# A nanobody against the S23 ribosomal protein

The target was the S23 ribosomal protein from Oscillospiraceae.

Target sequence: MPIMYETIRDFRSLIVYQRAKELANDICKLSDKFPPSERYESTSQIRRAATSVAANIAEGNSQIYPSKELTFISTAIGSLGEVRYWLEFAYDQDFVPQSEYERLDALCLEITKMLYGYMRRVKQVIDGVGQHKGTIKYP

Starting nanobody, numbered sequentially along the chain: QVQLVESGGGLVQPGRSLRLSCAASGYTIRDEPAAWYRQAPGKQRELVASIIWTGSTLYADSVKGRFTISRDNGKNTVYLQMNSLKPEDTAVYYCNVGDGLYWGQGTQVTVSS

Backbone model:
Amino acid sequence: MPIMYETIRDFRSLIVYQRAKELANDICKLSDKFPPSERYESTSQIRRAATSVAANIAEGNSQIYPSKELTFISTAIGSLGEVRYWLEFAYDQDFVPQSEYERLDALCLEITKMLYGYMRRVKQVIDGVGQHKGTIKYP
Amino acid sequence: QVQLVESGGGLVQPGRSLRLSCAASGYTIRDEPAAWYRQAPGKQRELVASIIWTGSTLYADSVKGRFTISRDNGKNTVYLQMNSLKPEDTAVYYCNVGDGLYWGQGTQVTVSS
């Protein structure tokens, strides 16, 4: 019943991974402008959450079990929620201008929607719908 | 049933242009990411260009300034305009909708002498 991937995949080819990298880079640049007093507080938290999105996508796409891949996709979605919280916190504290807050919040939403699409693809692999080359059922 | 049908490939000389089309049926592309990938013999498939529903695009560094991805939601079709083609662009080009969800069969592009 469990299905396994037997082919090597490249997470770099995922559109959602490239967007998550863009987010992480933008968050690092934005948080460089946070007050120095925030270095070990909101600055570190938003950076950890933002880099965790791309890391979880990469780790998930590297799994041999699609069921495990879903777990990492779910974690990446959670990390996006945390980024959106810290962006709102930073905006409420006047650390960031409204235009940057709105732009990055929208990027988070774009990535979230792509991760739901990724979940759909993986669920189709698990359910055996369509062509899924490089998989086998595990007795 | 979902089908993605690519067209527009062929054999061309360096410096020339081609326009690839990917017509989708059985699935509406309006709210999905769409992309073109390519695979040369003996190499891994690589992302060439992508576009999402907001119109935002990303390109591989090797094709920036030469290739343009676009979509026509009314025709349910994704395009890749390939200008200034080089021999290293030689590959089978695959259309993808849904970031891996649906794939076309591929169309050969060969750029030589």

Every structure and binding outcome described here was computed, and none was measured.

## The CDR1 and CDR3 loops

Judged against the starting design, the first incumbent, E32F+L101I conferred greatly diminished predicted binding. The nanobody's Glu32 had made no steady contact, while its Leu101 had packed against the target's Arg121. The variant could not be placed reliably on the target, and neither the added ring nor the altered branching could be blamed alone.

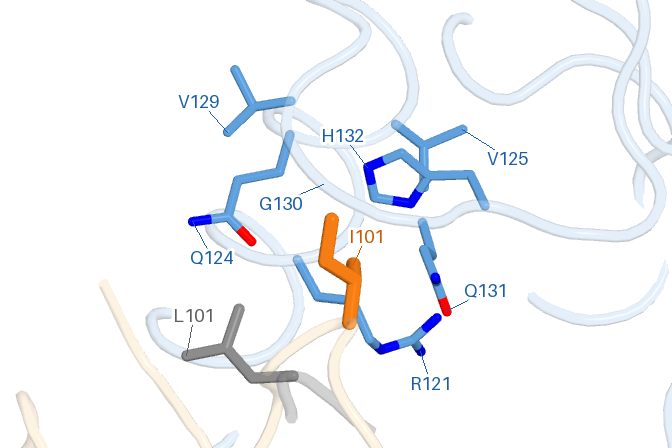
L101I laid onto the earlier pose near Arg121 and Gln124, with the old side chain gray, the new one orange and target residues blue. The close-ups each come from a single predicted structure, whose polar contacts are dashed; a bond that most other predictions lack is treated as absent in the text.

Engineered into the incumbent, the P33Y mutation sharply loosened modelled binding. Pro33 in CDR1 had rested on the target's Ile15, and no dependable pose emerged with tyrosine. The much larger side chain may have been hard to accommodate among the neighbours it had in this design.

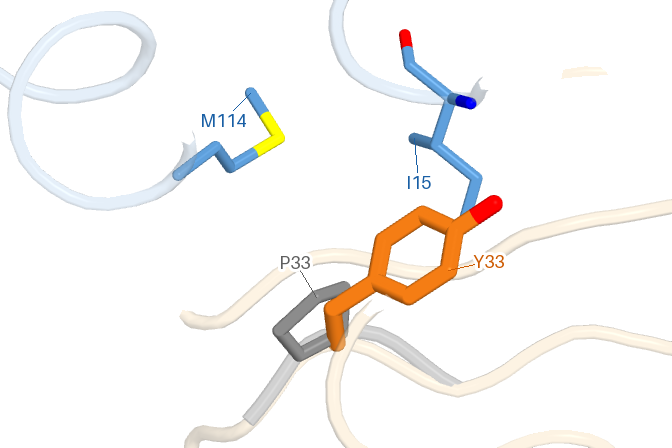
P33Y laid onto the earlier pose, with the target's Ile15 and Met114.

## Facing the target's Ile15, Arg19 and Arg121

The predicted effect of S56G was weaker binding. Ser56 in CDR2 had formed a hydrogen bond with the target's Arg19, and the variant's placement was uncertain. Glycine has no hydroxyl and makes a loop more flexible, either of which could have mattered.

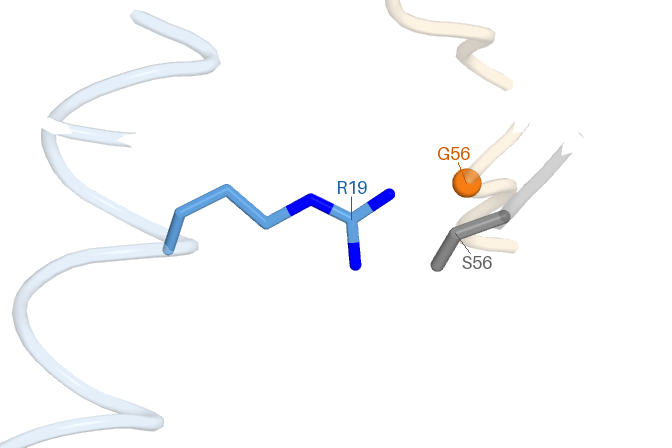
S56G beside the target's Arg19.

Compared with the incumbent, L58F+D99L gave much poorer predicted binding. Leu58 in CDR2 had packed on the target's Arg19. Asp99 in CDR3 had lain against the target's Leu14 and Ile15, hydrogen bonding to the backbone of Ile15 and Val16. No convincing complex resulted. A leucine side chain cannot form such bonds, a plausible cost, although the bulkier Phe58 may have contributed.

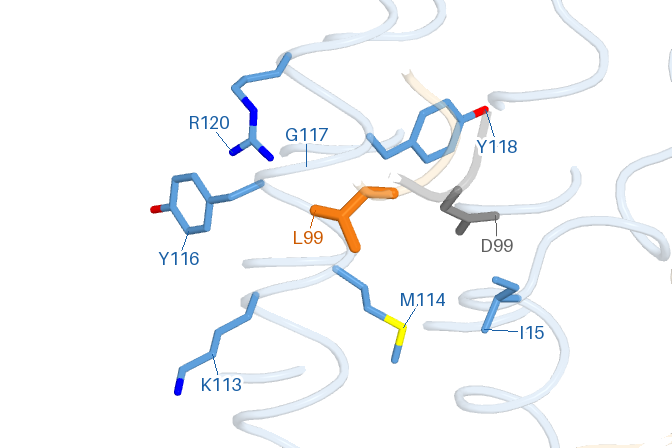
D99L laid onto the earlier pose, with target residues including Ile15, Met114 and Tyr118.

Introduced into the incumbent, S50A was predicted to loosen binding severely. Ser50 in CDR2 had packed on the target's Ile15, and the alanine variant had no well-defined pose. Alanine would ordinarily suit a nonpolar neighbour, so that contact did not explain the loss.

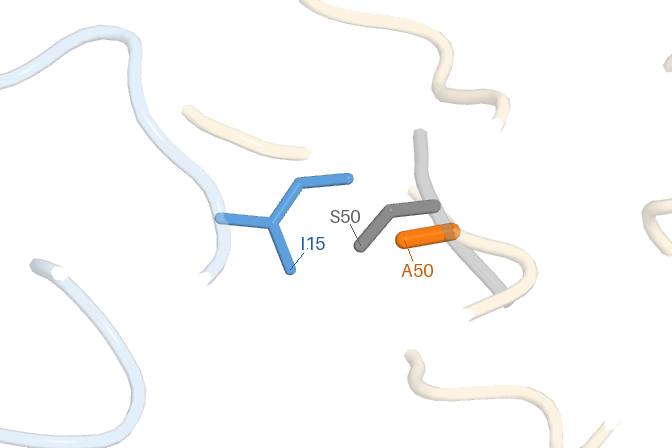
S50A beside the target's Ile15.

The expected effect of L101R was a drop in affinity. Leu101 had offered the target's Arg121 an uncharged surface to pack against. Arginine would bring like charges together, which may explain why the variant could not be positioned with confidence.

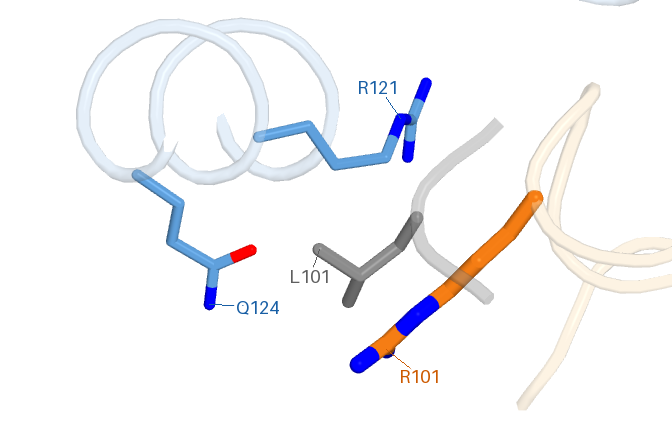
L101R with the target's Arg121 and Gln124.

Set against the incumbent, S50R+S56T conferred far weaker computed binding. The two serines had met the target's Ile15 and Arg19, respectively, and the double mutant gave no trustworthy pose. A long, charged residue might fit poorly beside Ile15, but threonine's added methyl group could also have interfered. The starting design remained the incumbent.

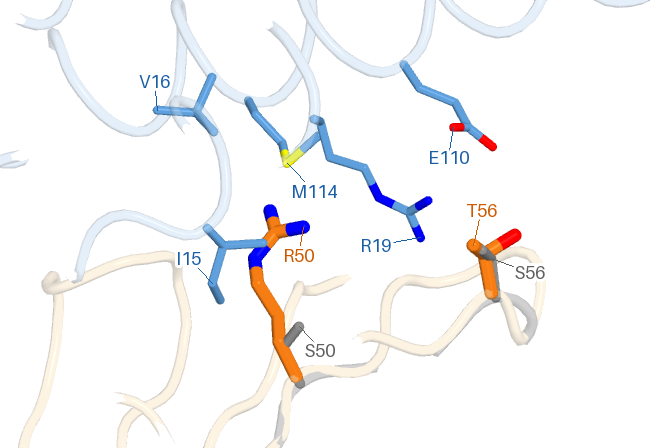
S50R+S56T laid onto the earlier pose, with target residues including Ile15, Arg19 and Glu110.

## The CDR1 and CDR2 surface

Built into the incumbent, A35G+T54S greatly tightened predicted binding, and the variant became the new incumbent. Ala35 in CDR1 had packed on the target's Ile15, which Gly35 only grazed. Ser54 in CDR2 kept the hydrogen bond that threonine had made to the target's Glu110, while the nanobody's Trp53 lost its packing on the target's Met114. Each mutation removed a methyl group, perhaps easing a crowded fit, but the gain could not be divided between them.

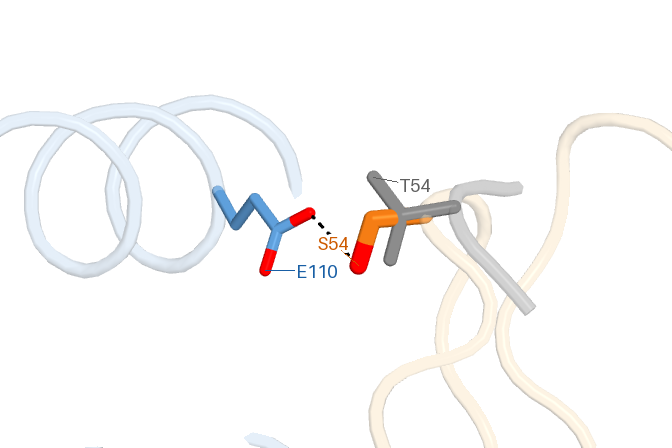
T54S beside the target's Glu110.

The computed effect of T57S was stronger binding, and the mutation was carried forward. Both threonine and serine at this CDR2 position only brushed the target's Arg19, so the contacts offered no explanation. Removing the branch may have let the loop settle more comfortably.

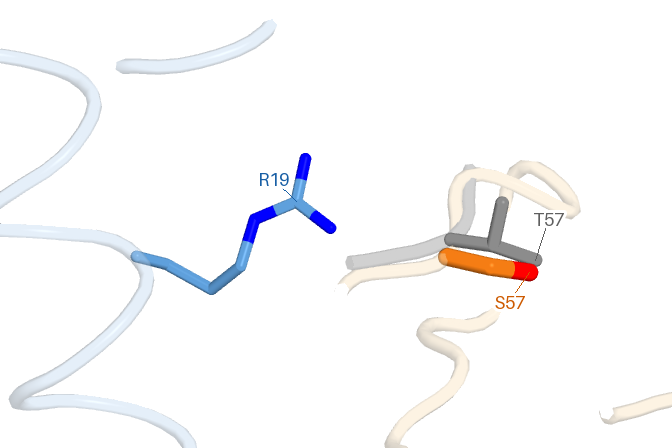
T57S beside the target's Arg19.

Judged against this incumbent, P33Y conferred improved predicted binding and was retained. Pro33 had by now packed on both Ile15 and Met114 of the target. Tyr33 kept both contacts, and the nanobody's Trp53 regained Met114. An aromatic ring offers a broad face to such nonpolar side chains. The same mutation had done badly in the second step, so its value depended on the intervening changes. Gly35 may have made room for it, though no variant isolated that possibility.

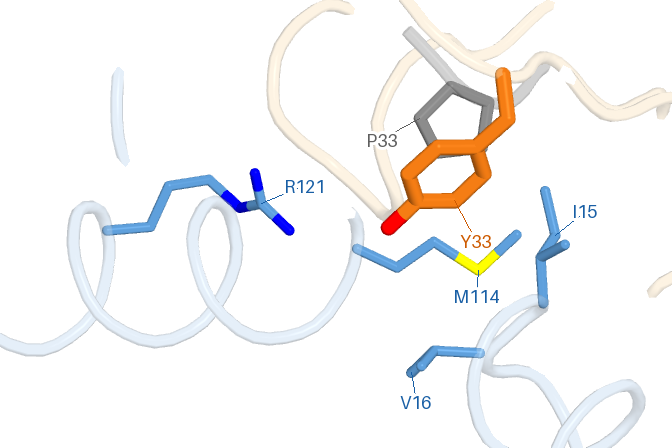
P33Y with the target's Ile15, Val16, Met114 and Arg121.

## Around the target's Ile15 and Glu110

Engineered into the incumbent, S57T+D99R drastically loosened modelled binding. Ser57 had scarcely reached the target's Arg19, whereas Asp99 had hydrogen bonded to the backbone of the target's Ile15 and Val16. The variant had no reliable pose. Arginine cannot take over a carboxylate's role as a hydrogen bond acceptor, but the pair also undid the favorable T57S, so the loss may have been shared.

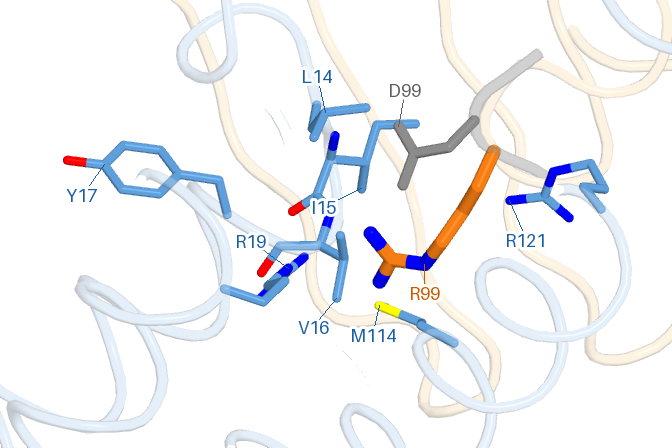
D99R laid onto the earlier pose, with target residues including Leu14, Ile15 and Val16.

The predicted effect of G35A was much weaker binding. Gly35 had made only glancing contact with the target's Ile15, yet restoring one methyl group left the complex poorly defined. This single reversal showed that glycine mattered in the incumbent, probably by leaving space for Ile15 or the nanobody's own Tyr33.

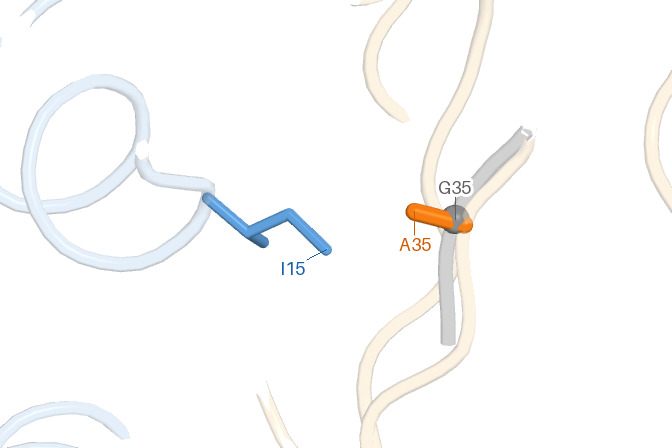
G35A laid onto the earlier pose beside the target's Ile15.

Relative to the incumbent, S54Y conferred greatly reduced predicted affinity. Ser54 had hydrogen bonded to the target's Glu110 through both backbone and side chain, and no credible pose was found with tyrosine. Serine and threonine had each made the side-chain bond with a hydroxyl close to the backbone. Tyrosine's hydroxyl, at the far end of a ring, was presumably out of position.

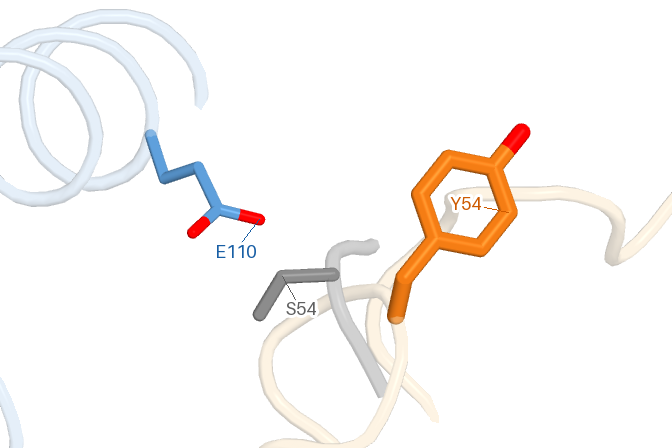
S54Y laid onto the earlier pose beside the target's Glu110.

Placed in the incumbent, I52L loosened computed binding substantially. Ile52 in CDR2 had packed on the target's Arg19, Glu110 and Met114. Leucine reached the same residues, but the nanobody shifted on the target. Because the two side chains are isomers, the result suggested that shape mattered here as well as hydrophobicity.

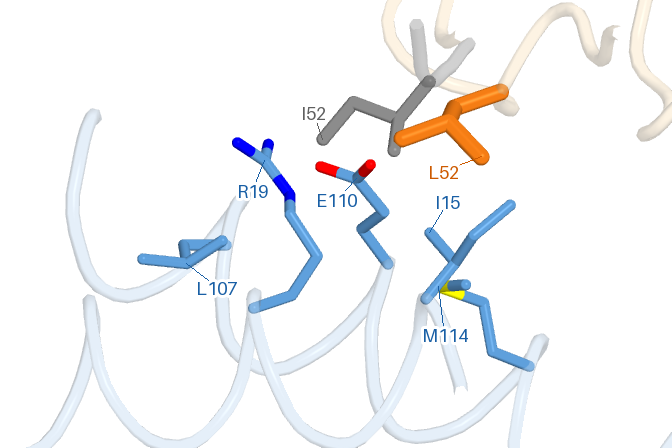
I52L among the target's Ile15, Arg19, Leu107, Glu110 and Met114.

## CDR3 beside the target's Arg121

The modelled effect of S57T+G100V was weaker binding. Like serine, Thr57 only skimmed the target's Arg19. Gly100 in CDR3 had made no steady contact, while Val100 packed on the target's Arg121. The added contact brought no net benefit, although the return to Thr57 clouded the comparison.

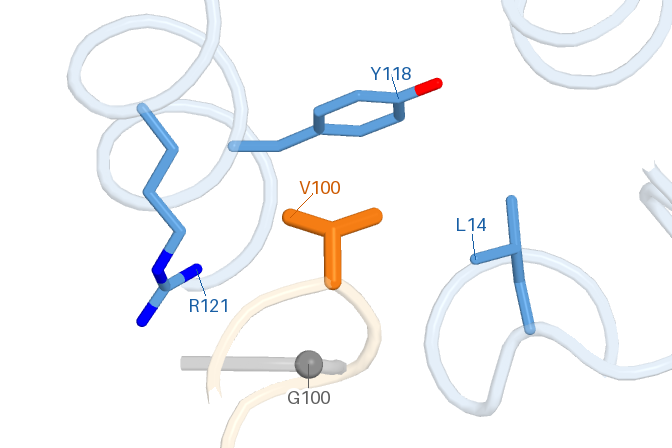
G100V from the double mutant, with the target's Leu14, Tyr118 and Arg121.

Judged against the incumbent, G100V alone conferred diminished predicted binding. Where glycine had no steady partner, valine packed on the target's Tyr118, Arg121 and Tyr138. These new contacts did not account for the decline. Glycine may have permitted a backbone shape that held the neighbouring Asp99 and Leu101 in place.

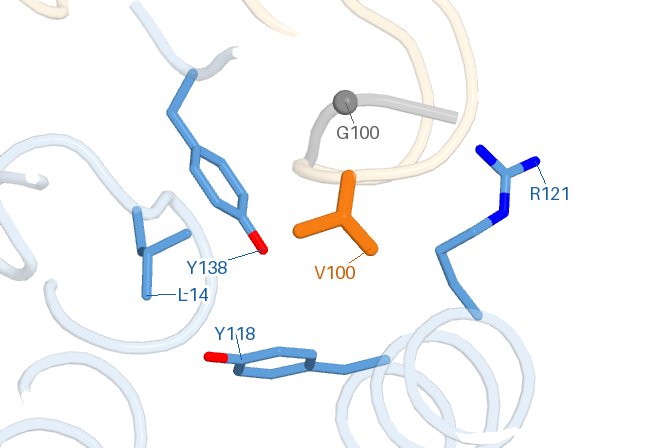
G100V with the target's Leu14, Tyr118, Arg121 and Tyr138.

## The interface as a whole

The best design carried P33Y+A35G+T54S+T57S. It was predicted to bind far better than the starting nanobody, with a confidently modelled interface.

Final sequence: QVQLVESGGGLVQPGRSLRLSCAASGYTIRDEYAGWYRQAPGKQRELVASIIWSGSSLYADSVKGRFTISRDNGKNTVYLQMNSLKPEDTAVYYCNVGDGLYWGQGTQVTVSS

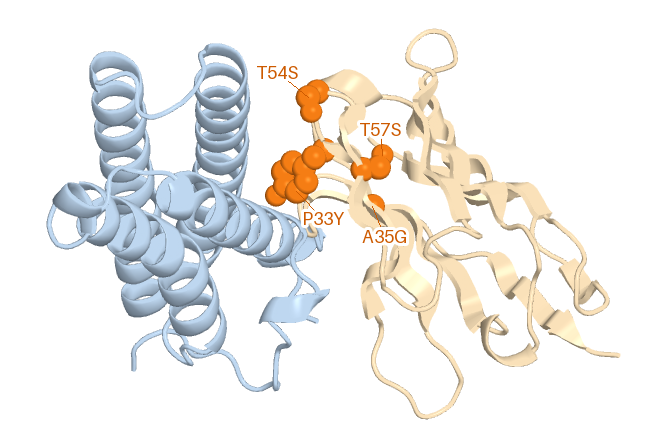
The final complex, with the target pale blue, the nanobody pale orange and the side chains that differ from the start as orange spheres.

The predictions favored close, uncrowded packing around the target's Ile15 and Met114. The nanobody's Tyr33 covered both, Leu47 and Ser50 met Ile15, and Ile52 and Trp53 met Met114. Tyr33 helped only in a design that already had Gly35, Ser54 and Ser57. Position 50 preferred serine to alanine, and position 52 preferred isoleucine to leucine.

The favored polar contacts came largely from short side chains: Ser54 to the target's Glu110, Ser56 to its Arg19, and Asp99 to the backbone of its Ile15 and Val16. Asp99 was never replaced alone, so its importance remained an inference. The nanobody's Tyr37 bonded to the backbone of the target's Ser13, while Gly98 and the uncharged Leu101 engaged the target's Arg121.

The models argued against added bulk at nanobody positions 35, 54, 57 and 100, against losing serine at 56, and against a positive charge at 101. They favored small residues that appeared to let the existing contacts fit, even where a larger one touched more of the target.